Researcher: A loop phenylalanine, flanked by proline and glycine, stands out at this site on the Coenzyme Q-binding protein COQ10 START domain-containing protein. The binder is an 87-residue helical minibinder.

Target: MITFRKHSGIYTLEAQQELPISIEKAWDYFSSPENLTEITPPKMQFKISSKVDRPAYQGQIITYKVVPFLGVKTNWVTEITSVKEQEFFIDEQRFGPYKMWHHEHFFESLANGNTLMKDKISYKIPFGFLGAIAQSLFIKSQLTEIFSYRKKTLDKLFY

Starting design: EEERERRRREEFRGFLKPNVRLMMARDDFDDEEERELARELLEALERDDDEAVRRALRKIFKGDVDEEGFRRMARFFADYLERRRRQ

Backbone model:
């Protein structure tokens, strides 16, 4: 389930998914940046270009290349700004095509032993109403496709 | 094929130019960097200089907009404009 809202020029995407794994296993998988490639649509050509040889930590800089839309290769620099083990981590764009990109990853252990994953992305598109056109034409649908692919892939991996 | 691609680039510039002009007139920017990039893009558009337009877009997207990427953008907007005109 993926929802979008807009408030004060900021778009917010929220998605959630229940997985039949423990919080420890979910954390181990999702706190390893290398695993992000597996759950990202192949057509985005997601490739981490920095060295990632340990789990995500506060202050970590991750660089990667991705083709988010229109076949345009973009360079991203992301910082992991907060980490609380088995609860959440937050990453933020430091260099990239958005004016703002703030991604919260939440993990909640459920009574049945499963893990509920929640993603909240707050983003701002540059260039005023041309950015609003870009949101309407392709950014919203691309993000929807990313999270739909992610859901499908995680279902295959863990169910 | 070359004539078709030239026409698509012309349509793409024709879409961008009035919109960027409007952004400049309304000062629809978050900061000076955005304004400077939009000014660079508009100047390239006013000259109909596809290479300069491509260079400005590369800075705006913070990535690679090579010649093929520029063609894909032009095709996308030409196709979009054609579908909008039909309905």
């Amino acid at each position: 389930m993926i929802t979008f809202r807009k408030h004060s020029g900021i778009y917010t995407l929220e998605a959630q998914q229940e997985l039949p794994i423990s919080i420890e296993k979910a954390w181990d998988y999702f706190s390893s940046p290398e695993n992000l490639t597996e759950i990202t649509p192949p057509k985005m050509q997601f490739k981490i270009s920095s060295k990632v040889d340990r789990p995500a930590y506060q202050g970590q800089i991750i660089t990667y290349k991705v083709v988010p839309f229109l076949g345009v290769k973009t360079n991203w620099v992301t910082e992991i700004t907060s980490v609380k083990e088995q609860e959440f981590f937050i990453d933020e764009q430091r260099f990239g095509p958005y004016k703002m990109w703030h991604h919260e990853h939440f993990f909640e252990s459920l009574a049945n032993g499963n893990t509920l994953m929640k993603d909240k992305i707050s983003y701002k598109i540059p260039f005023g109403f041309l950015g609003a056109i870009a949101q309407s034409l392709f950014i919203k649908s691309q993000l929807t496709e990313i999270f739909s692919y992610r859901k499908k892939t995680l279902d295959k991996l863990f169910y | 094929e070359e004539e078709r691609e030239r026409r698509r680039r012309e349509e793409f510039r024709g879409f961008l130019k009035p919109n960027v002009r409007l952004m400049m007139a309304r000062d629809d920017f978050d900061d000076e960097e955005e304004r400077e990039l939009a000014r660079e893009l508009l100047e390239a558009l006013e000259r109909d200089d596809d290479e300069a337009v491509r260079r400005a877009l590369r800075k705006i997207f913070k990535g690679d907009v090579d010649e093929e990427g520029f063609r894909r953008m032009a095709r996308f907007f030409a196709d979009y404009l054609e579908r909008r005109r039909r309905q």

Modeller: Every structure and outcome here is a prediction, with no measured affinity behind it.

Researcher: Binder Asn19, in helix 1, touches target Phe129 and Leu130. In helix 2, binder Glu34 forms a salt bridge with target Lys99, lies against Pro126 and Phe127, and hydrogen-bonds to the Phe127 backbone. Binder Leu37 also meets Phe127. Does combining N19K, E34L and L37T hurt or help predicted binding?

Modeller: It hurts badly, and the variant has no reliable placement on the target. Losing the glutamate's polar contacts may matter, but the swaps can't be judged separately.

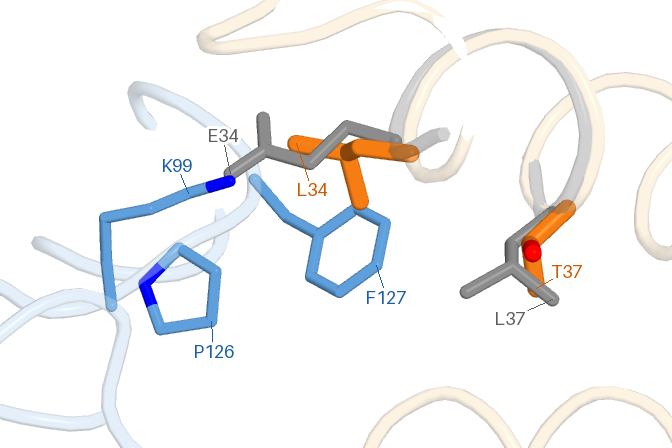
E34L and L37T laid onto the earlier pose near target Lys99, Pro126 and Phe127, with old side chains gray, new ones orange and target residues blue. Each close-up shows one of several predicted models, with close polar atoms joined by dashes; the text counts only contacts that most of the models share.

Researcher: In the loop before binder Glu34, Asp30 touches target Lys99 and pairs with target Lys124, while binder Asp31 pairs with Lys99. Do D30P, D31N and E34S together raise modelled binding?

Modeller: They don't; they lower it sharply, leaving the complex uncertain. Removing this cluster of negative charges probably deprives the target's lysines of their partners.

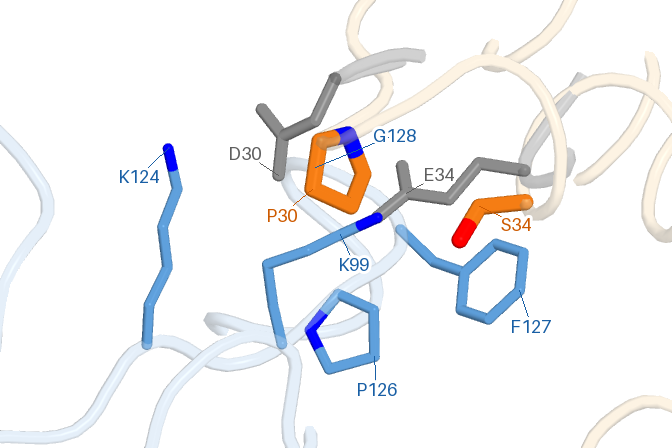
E34S and D30P laid onto the earlier pose near target Lys99, Lys124 and Phe127.

Researcher: Binder Asp64, in another loop, hydrogen-bonds backbone to backbone with target Lys73. I need something at least as good as the best design so far. Does D64G clear that bar?

Modeller: No, it is predicted to fall far short, with no dependable docking. Glycine can make the same backbone bond, so the contact alone doesn't explain this. The aspartate may help shape the loop or supply useful charge.

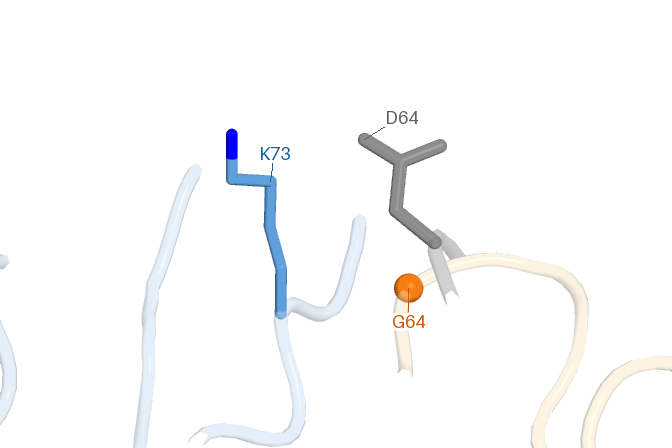
D64G beside target Lys73.

Researcher: Binder Leu22, in helix 1, rests on target Phe129. Should L22N be considered a downgrade?

Modeller: Yes, a predicted downgrade. Asn22 makes no lasting contact, binder Met23 loses target Phe129, and binder Met73 loses target Val72. A small polar amide likely covers the aromatic ring poorly.

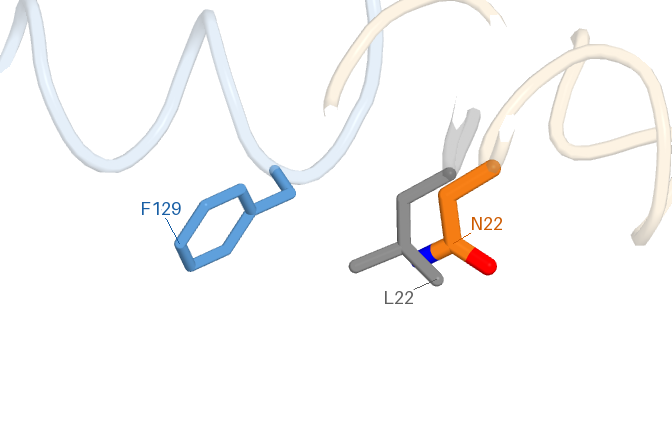
L22N beside target Phe129.

Researcher: Binder Met23 touches target Phe127, Phe129 and Leu130, and binder Phe61, in helix 3, touches target Phe69 and Val72. True or false: M23W and F61M, with E34M at the Lys99 salt bridge, would favor binding.

Modeller: False; they are expected to disfavor it strongly, and no clear arrangement emerges. Tryptophan may crowd the interface, and methionine can't form a salt bridge, but no swap can be singled out.

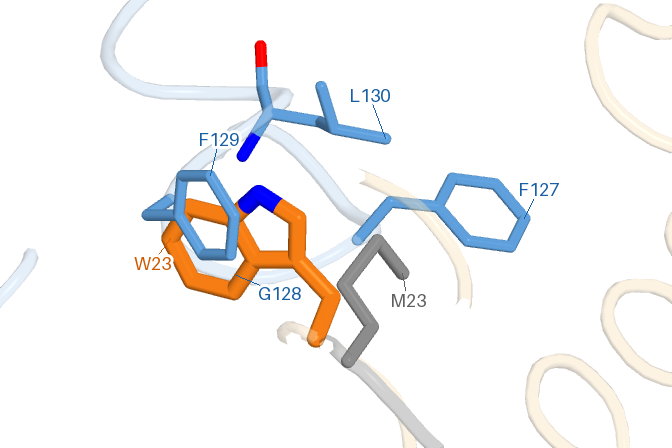
M23W laid onto the earlier pose near target Phe127, Phe129 and Leu130.

Researcher: E34D shortens the binder glutamate that reaches target Lys99, Pro126 and Phe127. Does that hurt or help?

Modeller: It hurts predicted binding. Asp34 keeps the salt bridge and still touches Phe127, but loses the backbone hydrogen bond and the packing against Lys99 and Pro126. It seems too short to serve both lysine and backbone.

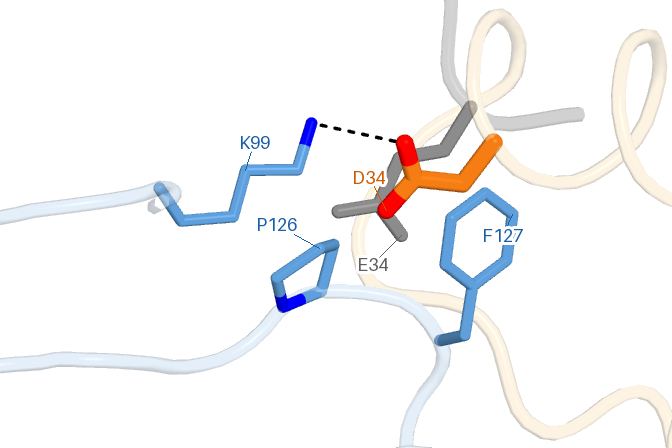
E34D with target Lys99, Pro126 and Phe127.

Researcher: Binder Met73, in helix 4, lies against target Leu70 and Val72. Does M73F raise computed binding?

Modeller: It doesn't; it lowers it. Phe73 keeps those neighbors and adds target Phe69, but binder Asp28 and Arg72 lose their packing against target Gly128 and Gly71, respectively. The rigid ring may shift how the binder sits.

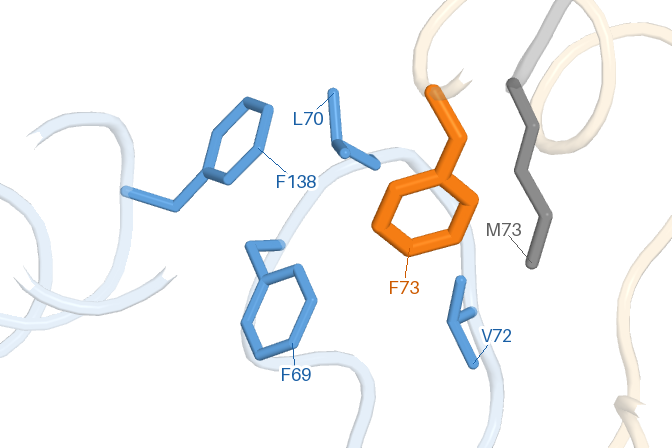
M73F with target Phe69, Leu70, Val72 and Phe138.

Researcher: D64Y puts a ring where the binder's backbone bonds to target Lys73. Does this variant at least match the best design so far?

Modeller: No, it falls well short in the prediction, and its position is unresolved. With glycine also unfavorable, aspartate's charge or its influence on the loop probably matters.

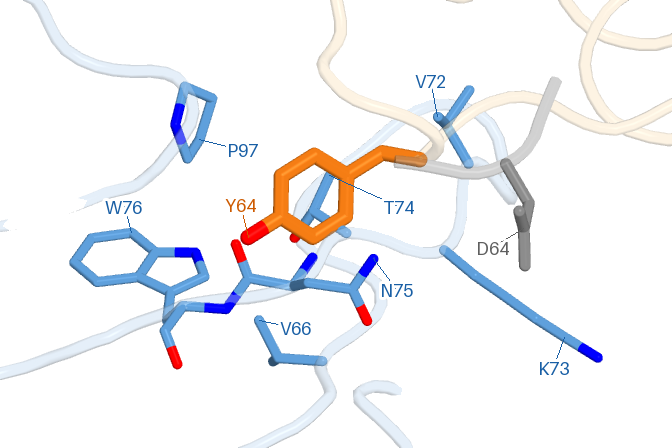
D64Y laid onto the earlier pose near target Val72, Lys73, Thr74 and Asn75.

Researcher: Next door, binder Gly63 only grazes target Lys73, Thr74 and Asn75. Would G63Y count as a downgrade?

Modeller: Yes, a modelled downgrade, with no trustworthy complex to inspect. The loop may need glycine's backbone freedom, or lack room for a ring.

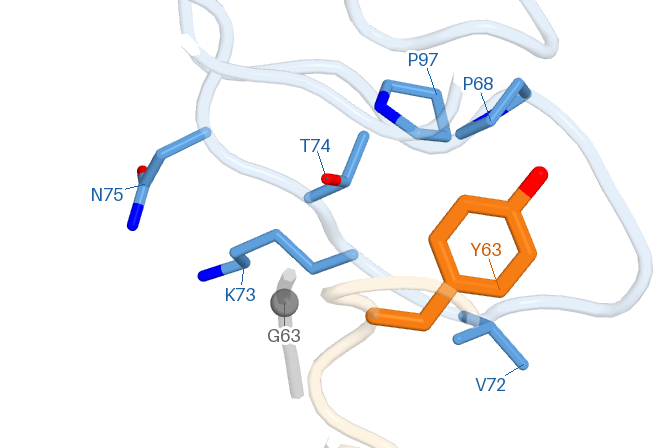
G63Y with target Lys73, Thr74 and Asn75.

Researcher: E34Q keeps the length of the binder side chain that spans target Lys99 and the Phe127 backbone, but removes its charge. True or false: this would favor binding.

Modeller: False; predicted binding suffers greatly, and the binder can't be placed with confidence. Glutamine can hydrogen-bond but can't form the salt bridge. Alongside the milder loss with aspartate, this suggests that charge matters most here, and reach next.

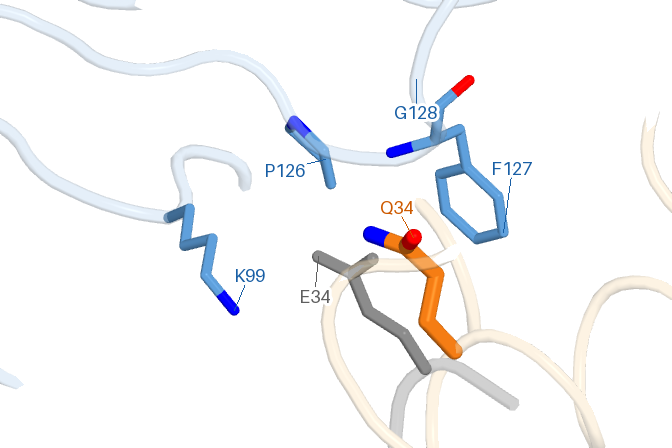
E34Q with target Lys99, Pro126 and Phe127.

Researcher: We are still working from the starting design. Binder Asn19, Leu22 and Met23 all touch target Phe129; Asn19 and Met23 also meet target Leu130, and Met23 reaches target Phe127. Do N19L, L22F and M23A together hurt or help?

Modeller: They help predicted binding greatly, and this becomes the best design so far. Binder Leu19 and Phe22 lie against target Phe129, and binder Ala23 against target Leu130. Binder Phe15, Val20 and Val65 gain contacts with target Leu137, Leu130 and Val72, respectively.

There are losses too: binder Lys62 gives up its backbone bond to target Asn75, and binder Glu34 and Arg72 lose packing against target Lys99 and Gly71, though the salt bridge survives. A more hydrophobic face with less bulk at position 23 may seat helix 1 better, but the credit belongs to the set.

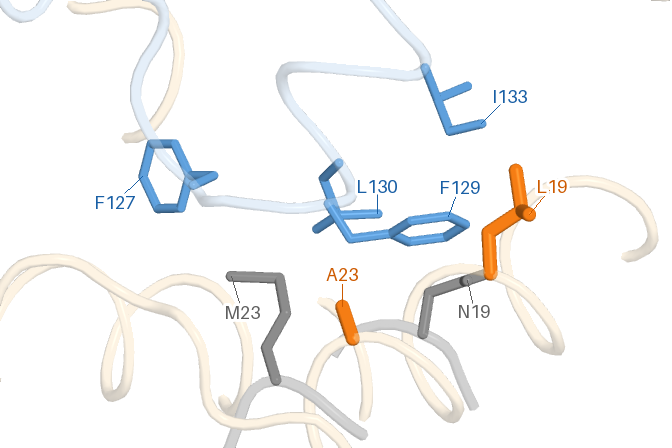
M23A and N19L with target Phe127, Phe129, Leu130 and Ile133.

Researcher: With those swaps carried forward, binder Leu37 still touches target Phe127. Does L37Y raise expected binding?

Modeller: It does, making this the best design so far. Tyr37 meets the same phenylalanine, and its ring plausibly offers a broader surface than leucine did.

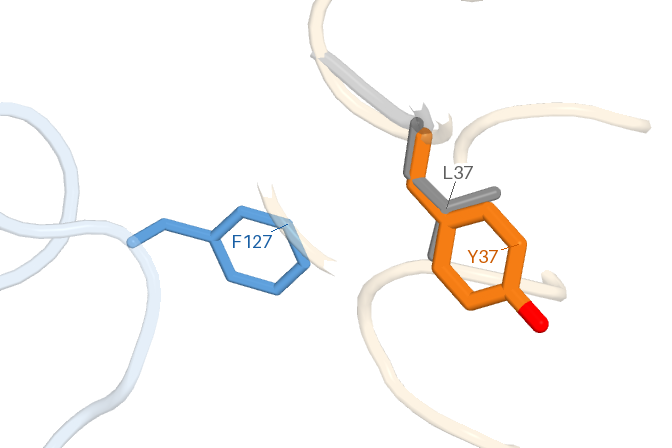
L37Y beside target Phe127.

Researcher: The bar now includes Tyr37. Binder Phe15, in helix 1, leans on target Leu137. Does F15R clear it?

Modeller: No, its computed binding falls short. Arg15 finds no stable partner, although binder Leu19 picks up target Ile133. A charged side chain is probably a poor replacement for a ring against leucine.

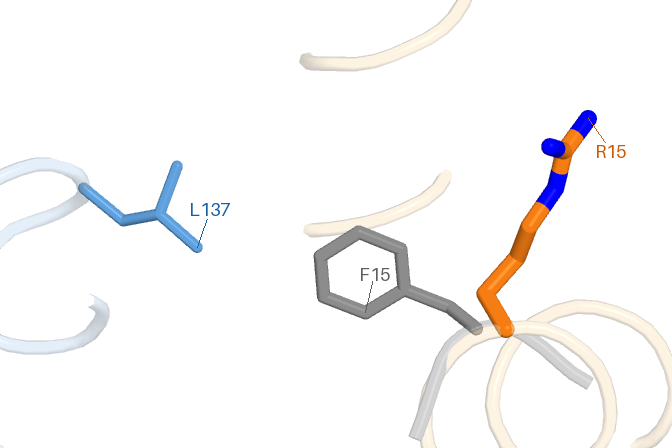
F15R beside target Leu137.

Researcher: Binder Arg26 lies on target Phe129, binder Asp64 bonds to the target Lys73 backbone, and binder Arg72 just brushes target Gly71. Is the variant with R26Q, D64N and R72Q a downgrade?

Modeller: Yes, a large predicted downgrade. Gln26 has no persistent contact. Asn64 keeps the backbone bond and adds packing against target Lys73 and Thr74, while Gln72 touches target Leu70 and bonds to the Gly71 backbone. Binder Lys62 loses target Gly96. These mixed changes don't readily explain so large a drop; less cover on Phe129 or the lost charge at binder position 64 could contribute.

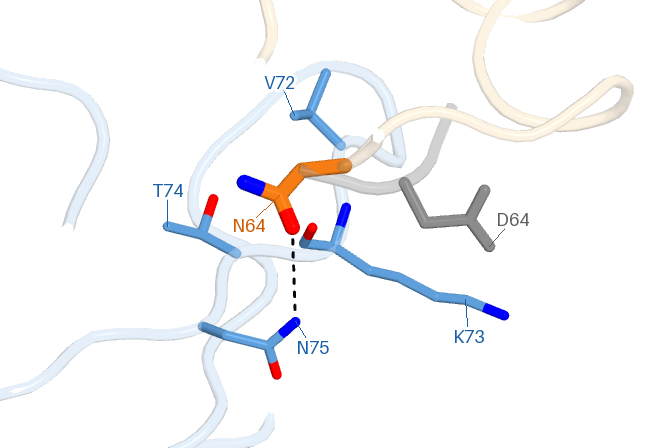
D64N with target Val72, Lys73, Thr74 and Asn75.

Researcher: Binder Glu34 still engages target Lys99, Pro126 and Phe127, binder Lys62 touches target Phe95 and Gly96, and binder Met73 meets target Leu70. True or false: E34Y, K62R and M73F together would favor binding.

Modeller: False; they are predicted to disfavor it heavily, with no convincing fit. Earlier single swaps make E34Y and M73F plausible causes, while the effect of K62R is unknown.

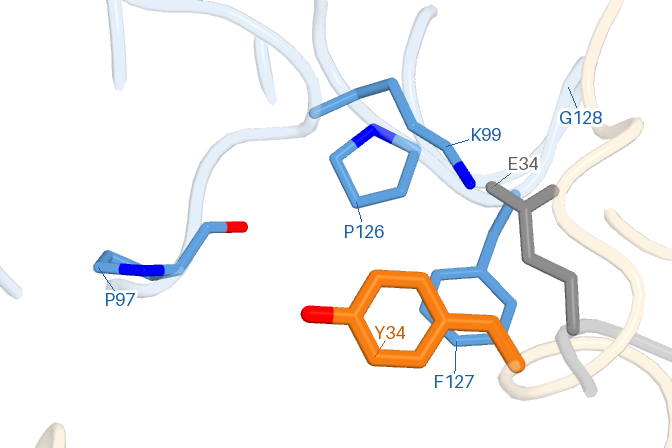
E34Y laid onto the earlier pose near target Lys99, Pro126 and Phe127.

Researcher: Which design is best overall?

Modeller: The one carrying N19L, L22F, M23A and L37Y. It is predicted to bind far better than the start, and its interface is modelled with confidence.

Final design: EEERERRRREEFRGFLKPLVRFAMARDDFDDEEEREYARELLEALERDDDEAVRRALRKIFKGDVDEEGFRRMARFFADYLERRRRQ

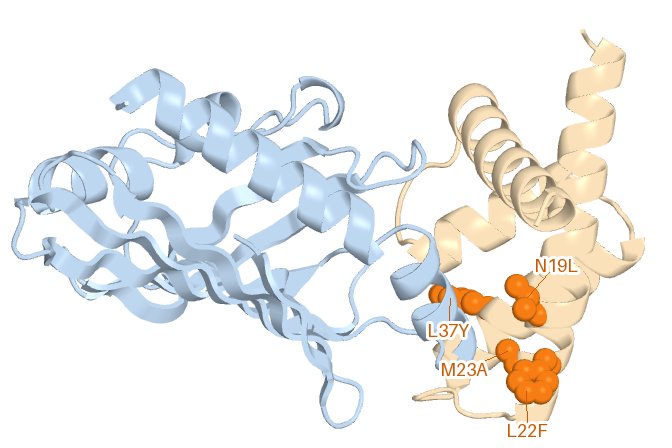
The whole final complex, with the target pale blue, the binder pale orange and side chains that differ from the start as orange spheres.

Researcher: What does this target want from a binder?

Modeller: The predictions favor hydrophobic cover over target Phe127, Phe129, Leu130 and Leu137. On the binder, that means Tyr37, Phe15, and the combination of Leu19, Phe22 and a small Ala23. Binder Phe61, Phe76, Phe77 and Tyr80 extend the hydrophobic face, though none is varied alone.

They also favor acidic side chains facing target Lys99 and Lys124: binder Asp30, Asp31 and, most clearly, Glu34, whose charge and length both appear to count. Beside target Lys73, they favor keeping binder Gly63 and Asp64.

They argue against shortening or neutralizing Glu34, putting polar side chains at binder positions 15 and 22, or adding rings at 63, 64 and 73. As M73F shows, a new local contact can come with weaker predicted binding overall.